The target was Cys-tRNA(Pro)/Cys-tRNA(Cys) deacylase from Paenibacillus.

Target sequence: MDMNALTKLLTEKKADFEILNHDKPIYTLSDASLYFDVAYAVPNLILNTDKGFYSLLISGSRGRADLDSLKEILHCSSVTLANKKQVMDQTGYKPGELPLIGLSIPYVFDRLLLQHPFVYGGLGNPLSTLKINPYDLKKLIQPIAEI

Starting minibinder: SERLVDIGEFDPEDIYELEDLLEEEGIGDPAIVIYKDRRGRSKMAFRLDTEEEFRIAKRIVDEYRRRKAQ

A model of the two together, with the target as the first chain:
């Protein structure tokens, strides 16, 4: 989904959002720390399971996540972190360039994101960042499960 | 019998950088497995297909770990 289509969708859904442009690319949390508090970041982890791939939107304020417990939540027998080839094949993006919204695979949402008035995440363009209300984010991605 | 190189202390971005380093040595598309350690903590590891790949991956991860500790 390109930037214009995303902006139109967010406006039509009356989401509380802002698109931030920055002069240096963000690929990692270390890069992001130059522009915002990474506790408000939304890492997007692509999980490979025996039932398919999932996008896990996780809070940057979460400590060590219990990713193995996703087997029970997703009713699957195996979970791995997608490698770079799998991420590209399934999403069309590199791991550090994943957008929060618009992936065609199902989403899993970290409830800890709801603690913040806003969160920051990717747009598929490393020079832009989406700042968005986490309740609006959840509504837009329609997660199939929560952690 | 499992050829696992532990990477559980690294953030995903570091794990993907390690994947690049493995690729430079001819190890492409490693499985990045998630498991629980003896204390019940979720950990991550590269699972390698051969003993040669395992030895190479272990050396790369150990060198990376030392670099990050500096």
């Amino acid at each position: 989904m390109d930037m214009n289509a995303l902006t139109k969708l967010l406006t039509e859904k009356k989401a509380d959002f802002e698109i931030l442009n920055h002069d240096k690319p963000i690929y990692t949390l270390s890069d992001a720390s130059l522009y915002f508090d990474v506790a408000y970041a939304v890492p997007n982890l692509i999980l490979n399971t025996d039932k398919g791939f999932y996008s896990l939107l996780i809070s940057g304020s979460r400590g060590r996540a219990d990713l193995d417990s996703l087997k029970e939540i997703l009713h699957c027998s195996s979970v791995t972190l997608a490698n770079k080839k799998q991420v590209m094949d399934q999403t069309g993006y590199k791991p550090g360039e994943l957008p929060l919204i618009g992936l065609s695979i199902p989403y899993v949402f970290d409830r800890l994101l709801l603690q913040h008035p806003f969160v920051y995440g990717g747009l598929g363009n490393p020079l832009s960042t989406l700042k968005i209300n986490p309740y609006d984010l959840k509504k837009l991605i329609q997660p199939i499960a929560e952690i | 019998s499992e050829r696992l190189v532990d990477i559980g202390e690294f953030d995903p971005e570091d794990i993907y950088e390690l994947e690049d380093l493995l690729e430079e040595e001819g190890i492409g598309d490693p499985a990045i497995v998630i498991y629980k350690d003896r204390r019940g903590r979720s950990k991550m590891a590269f699972r390698l297909d051969t003993e040669e790949e395992f030895r190479i991956a272990k050396r790369i991860v150990d060198e990376y770990r030392r670099r990050k500790a500096q």

All structures and outcomes here are computed predictions, and none was tested experimentally.

The first candidate changed the binder's Asp29 to Trp and Lys36 to Asn, and was predicted to leave it far less able to bind. Asp29 had touched target Asn83 and Lys85 from a loop, while Lys36, on the second strand, had formed a salt bridge with target Asp66. The variant could not be placed reliably on the target, so neither mutation could be singled out.

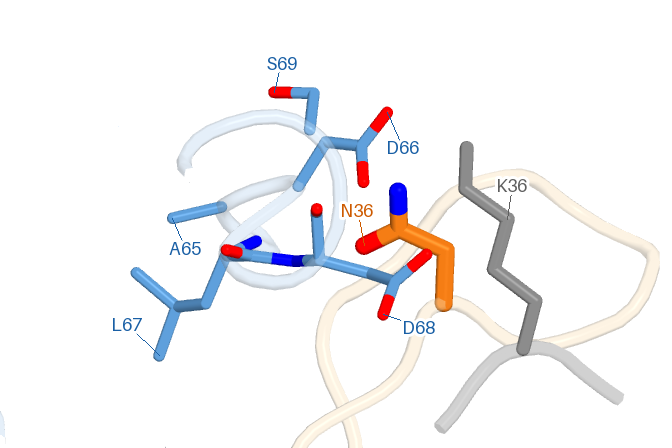
Lys36 to Asn, laid onto the earlier pose near target Asp66 and Asp68, with the old side chain gray, the new one orange and target residues blue. Dashes in these pictures mark polar contacts in a single prediction; the text follows the consensus of the predictions, so the two can differ.

Next came Ala31 to Pro: likely a better binder than the starting design, and it was kept. Neither residue made steady contact from this loop. Elsewhere, binder Glu9 gained a backbone hydrogen bond to target Arg64 and binder Pro12 reached target Leu81, though the second strand lost some contacts. Proline restricts the backbone, so it may have helped by shaping the loop.

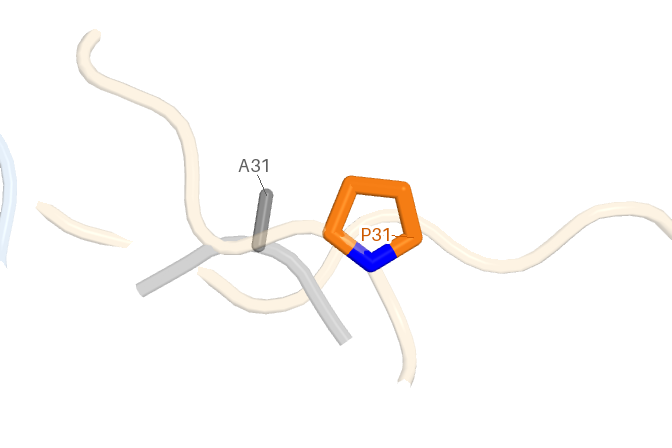
Ala31 to Pro, with no target residue close enough to draw.

Tyr16 to Met with Glu19 to His looked, in the model, like a large step backward. From the first helix, Tyr16 had lain against target Leu81, Asn83, Lys84 and Pro95, and Glu19 had hydrogen-bonded to the target's Lys84 backbone. The binder now sat differently, with Met16 touching only target Asn83 and His19 making no lasting contact. Losing the broad ring, the acid or both probably loosened the helix.

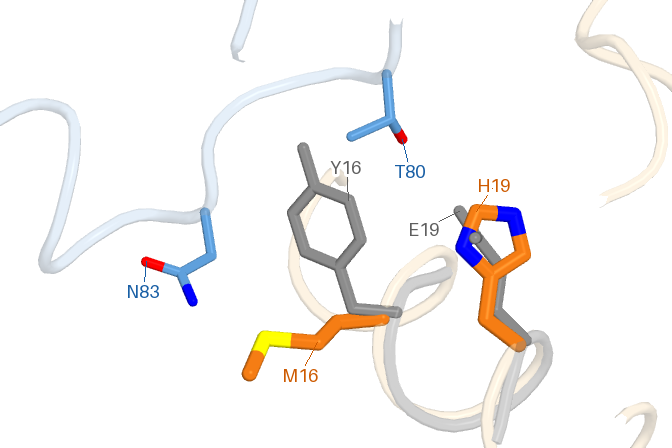
Tyr16 to Met and Glu19 to His near target Thr80 and Asn83, with the old binder laid onto the new pose.

Predicted affinity improved after Ile34 to Pro with Met44 to Gln, and both were carried forward. Pro34 kept the second strand's contact with target Thr80 and added Ser78. On the third strand, Met44 had only grazed target Leu81, whereas Gln44 hydrogen-bonded to its backbone. An amide can satisfy exposed backbone groups as methionine cannot, though the two mutations shared the credit.

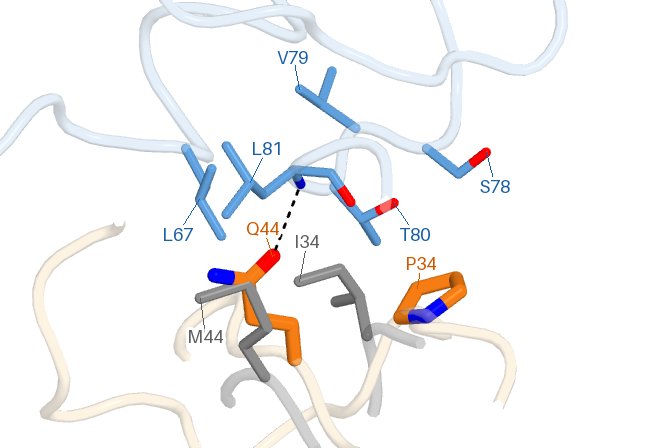
Ile34 to Pro and Met44 to Gln beside target Ser78, Thr80 and Leu81.

Ile32 to Phe with Pro34 to Glu was expected to leave the binder about as able to bind as the best design so far, and was not kept. Phe32 added target Ala82 to the isoleucine's contacts. Glu34 gave up packing on target Ser78 and Thr80 for a salt bridge with Lys71 and a hydrogen bond to the Val79 backbone. It also approached the target's like-charged Asp68, which may have offset those gains.

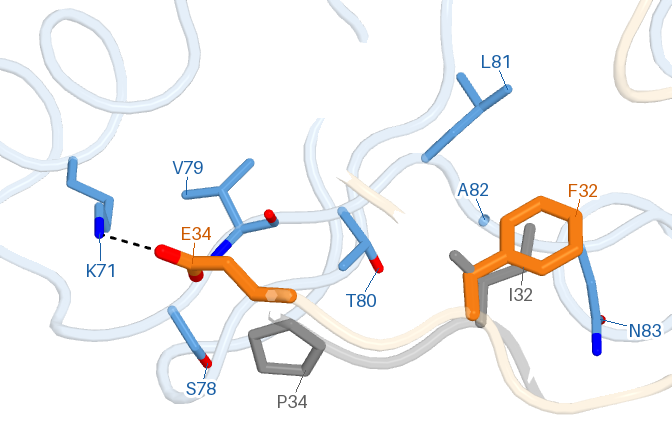
Ile32 to Phe and Pro34 to Glu near target Lys71 and Ser78 through Asn83.

Glu9 to Gln gave what was likely a poorer binder than the best design so far. This loop residue kept its backbone hydrogen bond to target Arg64 and added contact with Leu67, but binder Tyr16 and Ile32 both left target Leu81. Removing a negative charge near the arginine may have shifted the fit.

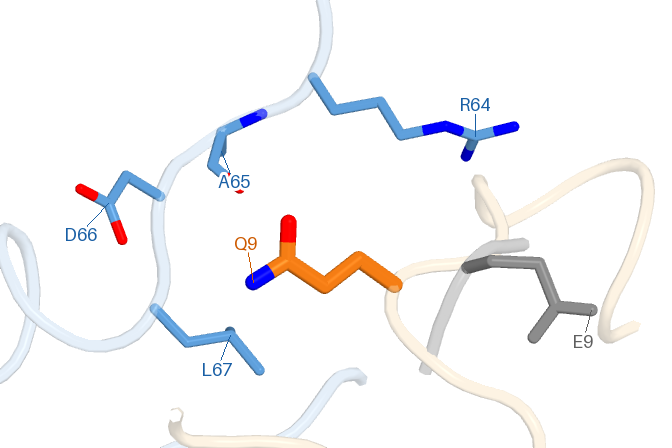
Glu9 to Gln near target Arg64 and Leu67, with the old binder laid onto the new pose.

The Tyr16 to Leu, Asp20 to Glu mutant looked like a major setback for predicted binding. Of the tyrosine's target partners, Leu81, Lys84 and Pro95, leucine retained only Pro95. Glu20 lost the aspartate's salt bridge to target Lys84, although binder Glu23 formed one instead. Since that charge pairing was replaced, the missing ring seemed the likelier cause, but it was not tested alone.

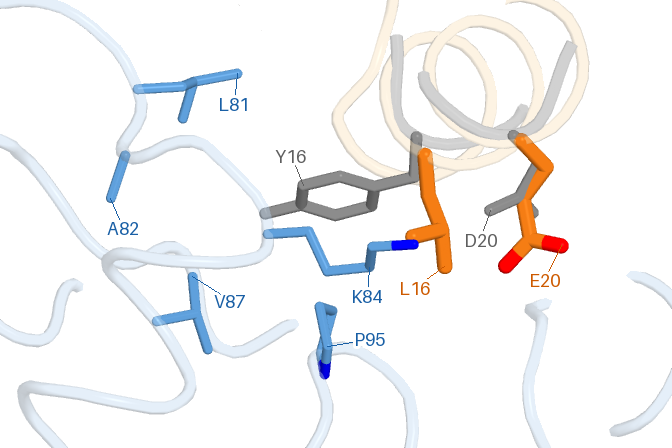
Tyr16 to Leu and Asp20 to Glu near target Leu81, Lys84 and Pro95.

Computed affinity was essentially unchanged after Asp29 to Val, which was set aside. The loop traded a backbone hydrogen bond to target Asn83 and contact with Lys85 for packing against Asn83 and Lys84. Binder Glu23 also paired with target Lys84. An acid at position 29 therefore appeared dispensable.

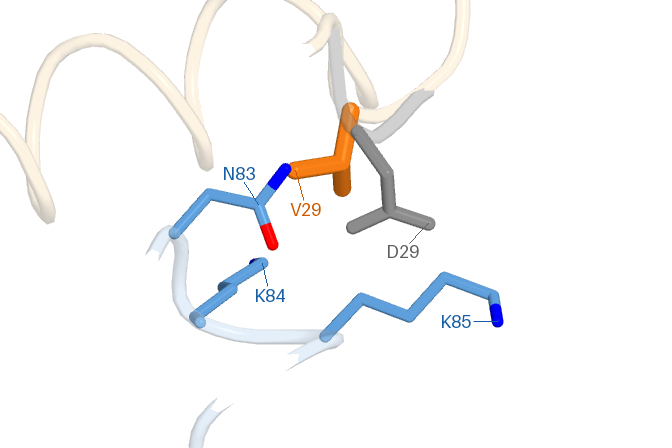
Asp29 to Val beside target Asn83, Lys84 and Lys85.

The Glu9 to Trp variant was predicted to be less able to bind. The ring rested against target Arg64, but the backbone hydrogen bond to it disappeared, as did binder Asp11's salt bridge. Binder Tyr16 and Ile32 again lost target Leu81. Two very different neutral replacements had fared worse, suggesting that the charge mattered here.

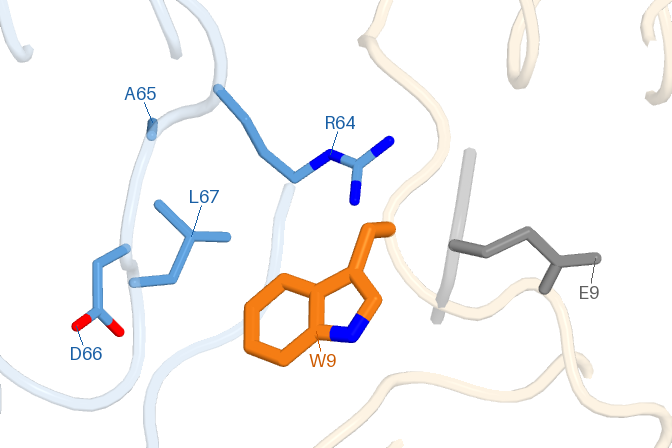
Glu9 to Trp near target Arg64 and Leu67.

Glu13 to Met, in the first helix, came out likely on par with the best design so far and was not adopted. Glutamate had touched target Thr28 and Leu29 and hydrogen-bonded to the Leu29 backbone; methionine kept only Thr28. New contacts from binder Tyr16 to target Ala82 and Asn83 may have compensated.

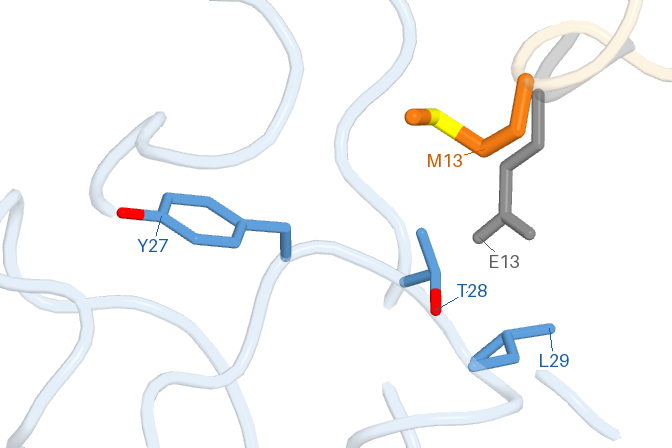
Glu13 to Met beside target Tyr27, Thr28 and Leu29.

The Gly8 to Ser mutant looked like an improvement in the model and became the best design so far. Both residues merely brushed target Arg64 from the loop. Binder Gln44 gained contact with target Leu67, while binder Asp29 lost its hydrogen bond to target Asn83 and binder Ile32 left target Leu81. These contacts did not clearly explain the gain.

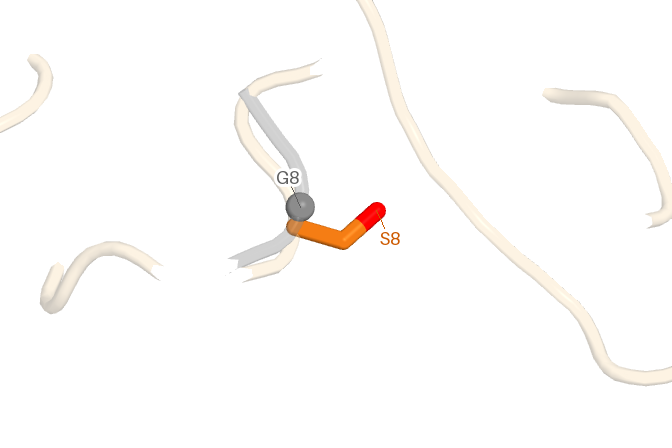
Gly8 to Ser, with no target residue near enough to show.

Predicted affinity held steady after Pro34 to Ala, and proline stayed. Alanine only skimmed target Ser78, Val79 and Thr80, where proline had nestled against Ser78 and Thr80. That packing apparently contributed little, which hinted that Gln44 had mattered more in the earlier pair.

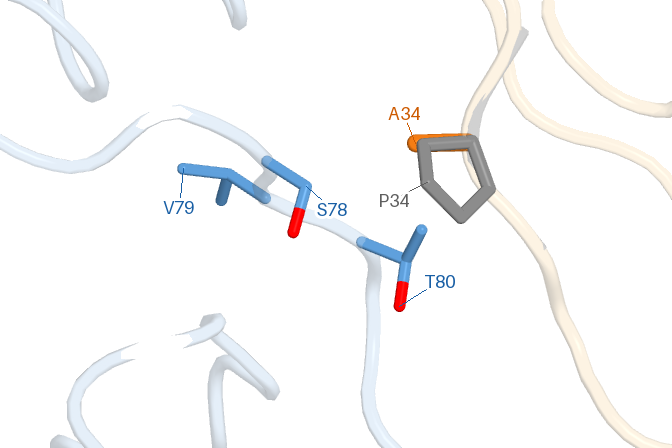
Pro34 to Ala beside target Ser78, Val79 and Thr80.

Ile32 to Tyr was expected to leave the binder just as able to bind, and was not retained. The ring kept target Asn83 and exchanged Thr80 for Leu81 and Ala82. As with phenylalanine, there seemed to be room for an aromatic group on this strand, but no reward for it.

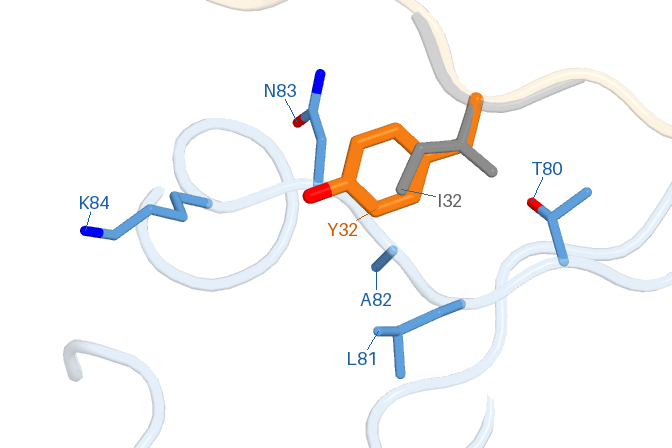
Ile32 to Tyr near target Thr80 through Lys84.

Ser8 to Asp with Pro30 to Gly made a likely poorer binder than the best design so far. Asp8, like serine, hardly reached target Arg64. Gly30 lost the proline's backbone hydrogen bond to target Asn83, and binder Ser42 and Gln44 lost contacts with target Asp68 and Leu67, respectively. Glycine may have made the loop too flexible, although Asp8 could also have been responsible.

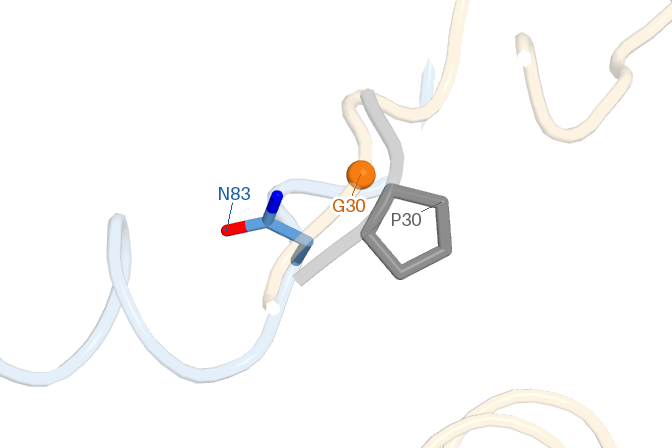
Pro30 to Gly beside target Asn83.

The Arg41 to Leu mutant looked like a wash in the prediction, so arginine remained. Both side chains had only glancing contact with target Asp68 from the third strand. The arginine had formed no salt bridge there, which may be why its charge was expendable.

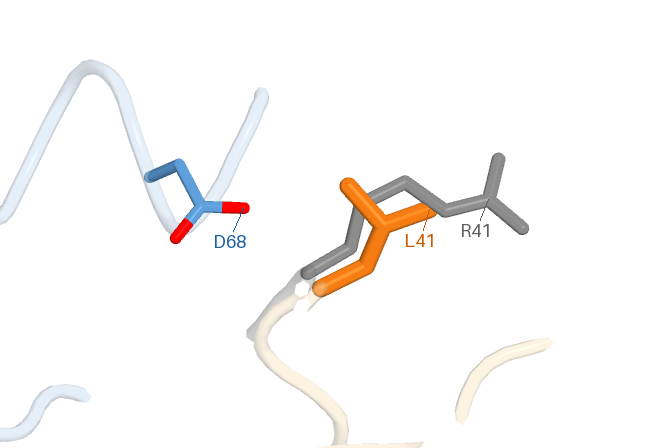
Arg41 to Leu near target Asp68.

Modelled affinity fell sharply after Ile32 to Gln with Arg41 to Lys. Gln32 gave up packing on target Thr80 and Asn83 for contact with Leu81 and a hydrogen bond to its backbone. Lys41 had no stable contact, and binder Ser42 lost hydrogen bonds to target Asp68 and Lys71. Because position 41 had tolerated leucine, the polar residue at 32 was the stronger suspect, though it was not isolated.

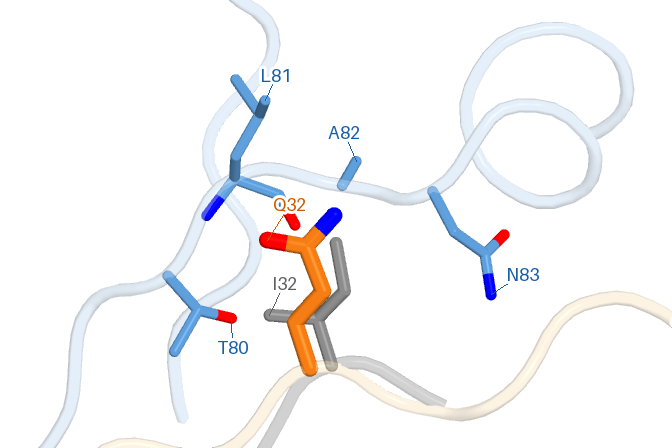
Ile32 to Gln near target Thr80 through Asn83.

The Ser8 to Asn variant was predicted to be less able to bind. Asn8 gained a backbone hydrogen bond to target Arg64, and binder Ile32 regained target Leu81. The contacts thus left the decline unexplained, a reminder that adding them need not improve a design.

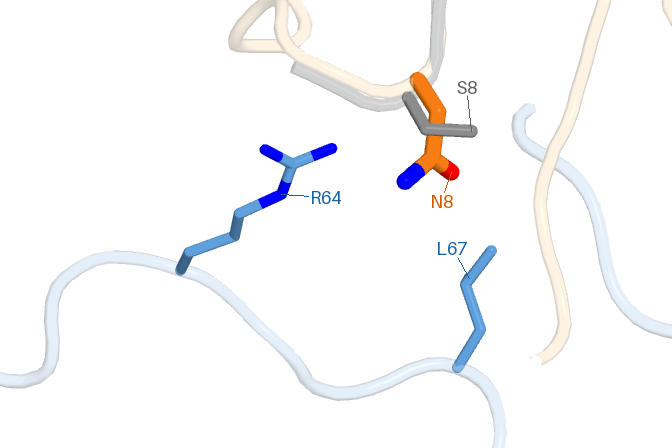
Ser8 to Asn near target Arg64 and Leu67.

The best design overall carried Gly8 to Ser, Ala31 to Pro, Ile34 to Pro and Met44 to Gln. It was predicted to bind far better than the starting design, with a confidently modelled interface.

Final minibinder: SERLVDISEFDPEDIYELEDLLEEEGIGDPPIVPYKDRRGRSKQAFRLDTEEEFRIAKRIVDEYRRRKAQ

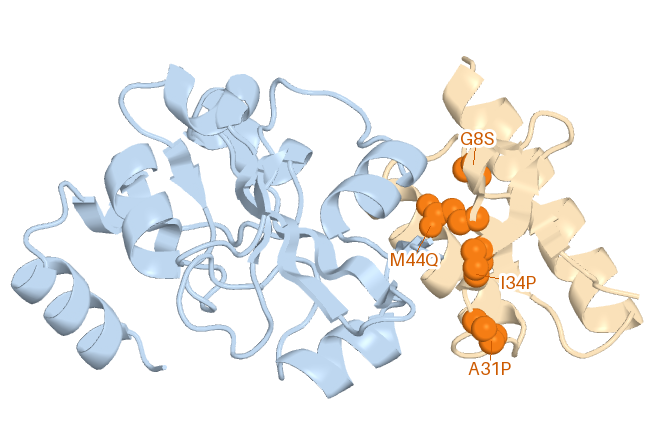
The final complex, with the target pale blue, the binder pale orange and the mutated side chains as orange spheres.

For this target, the predictions favored a binder that covered the stretch from Thr80 to Lys84. On the binder's first helix, that meant aromatic Tyr16 against target Leu81, Lys84 and Pro95, supported by nonpolar Pro12 and Ile15, with acidic Glu19 and Asp20 at target Lys84. On the strands, it meant a hydrophobic or aromatic residue at 32, Gln44 bonding to the target's Leu81 backbone, and polar Ser42 meeting target Asp68 and Lys71. In the loops, the preferred residues were acidic Glu9 and Asp11 near target Arg64, serine at 8 and prolines at 30 and 31.

Binder positions 13, 29, 34 and 41 each tolerated a single substitution. The predictions disfavored neutral replacements for Glu9 and asparagine at 8. They also argued against losing the Tyr16 ring, glycine at 30, glutamine at 32, and tryptophan at 29 with asparagine at 36, though those warnings all rested on paired mutations.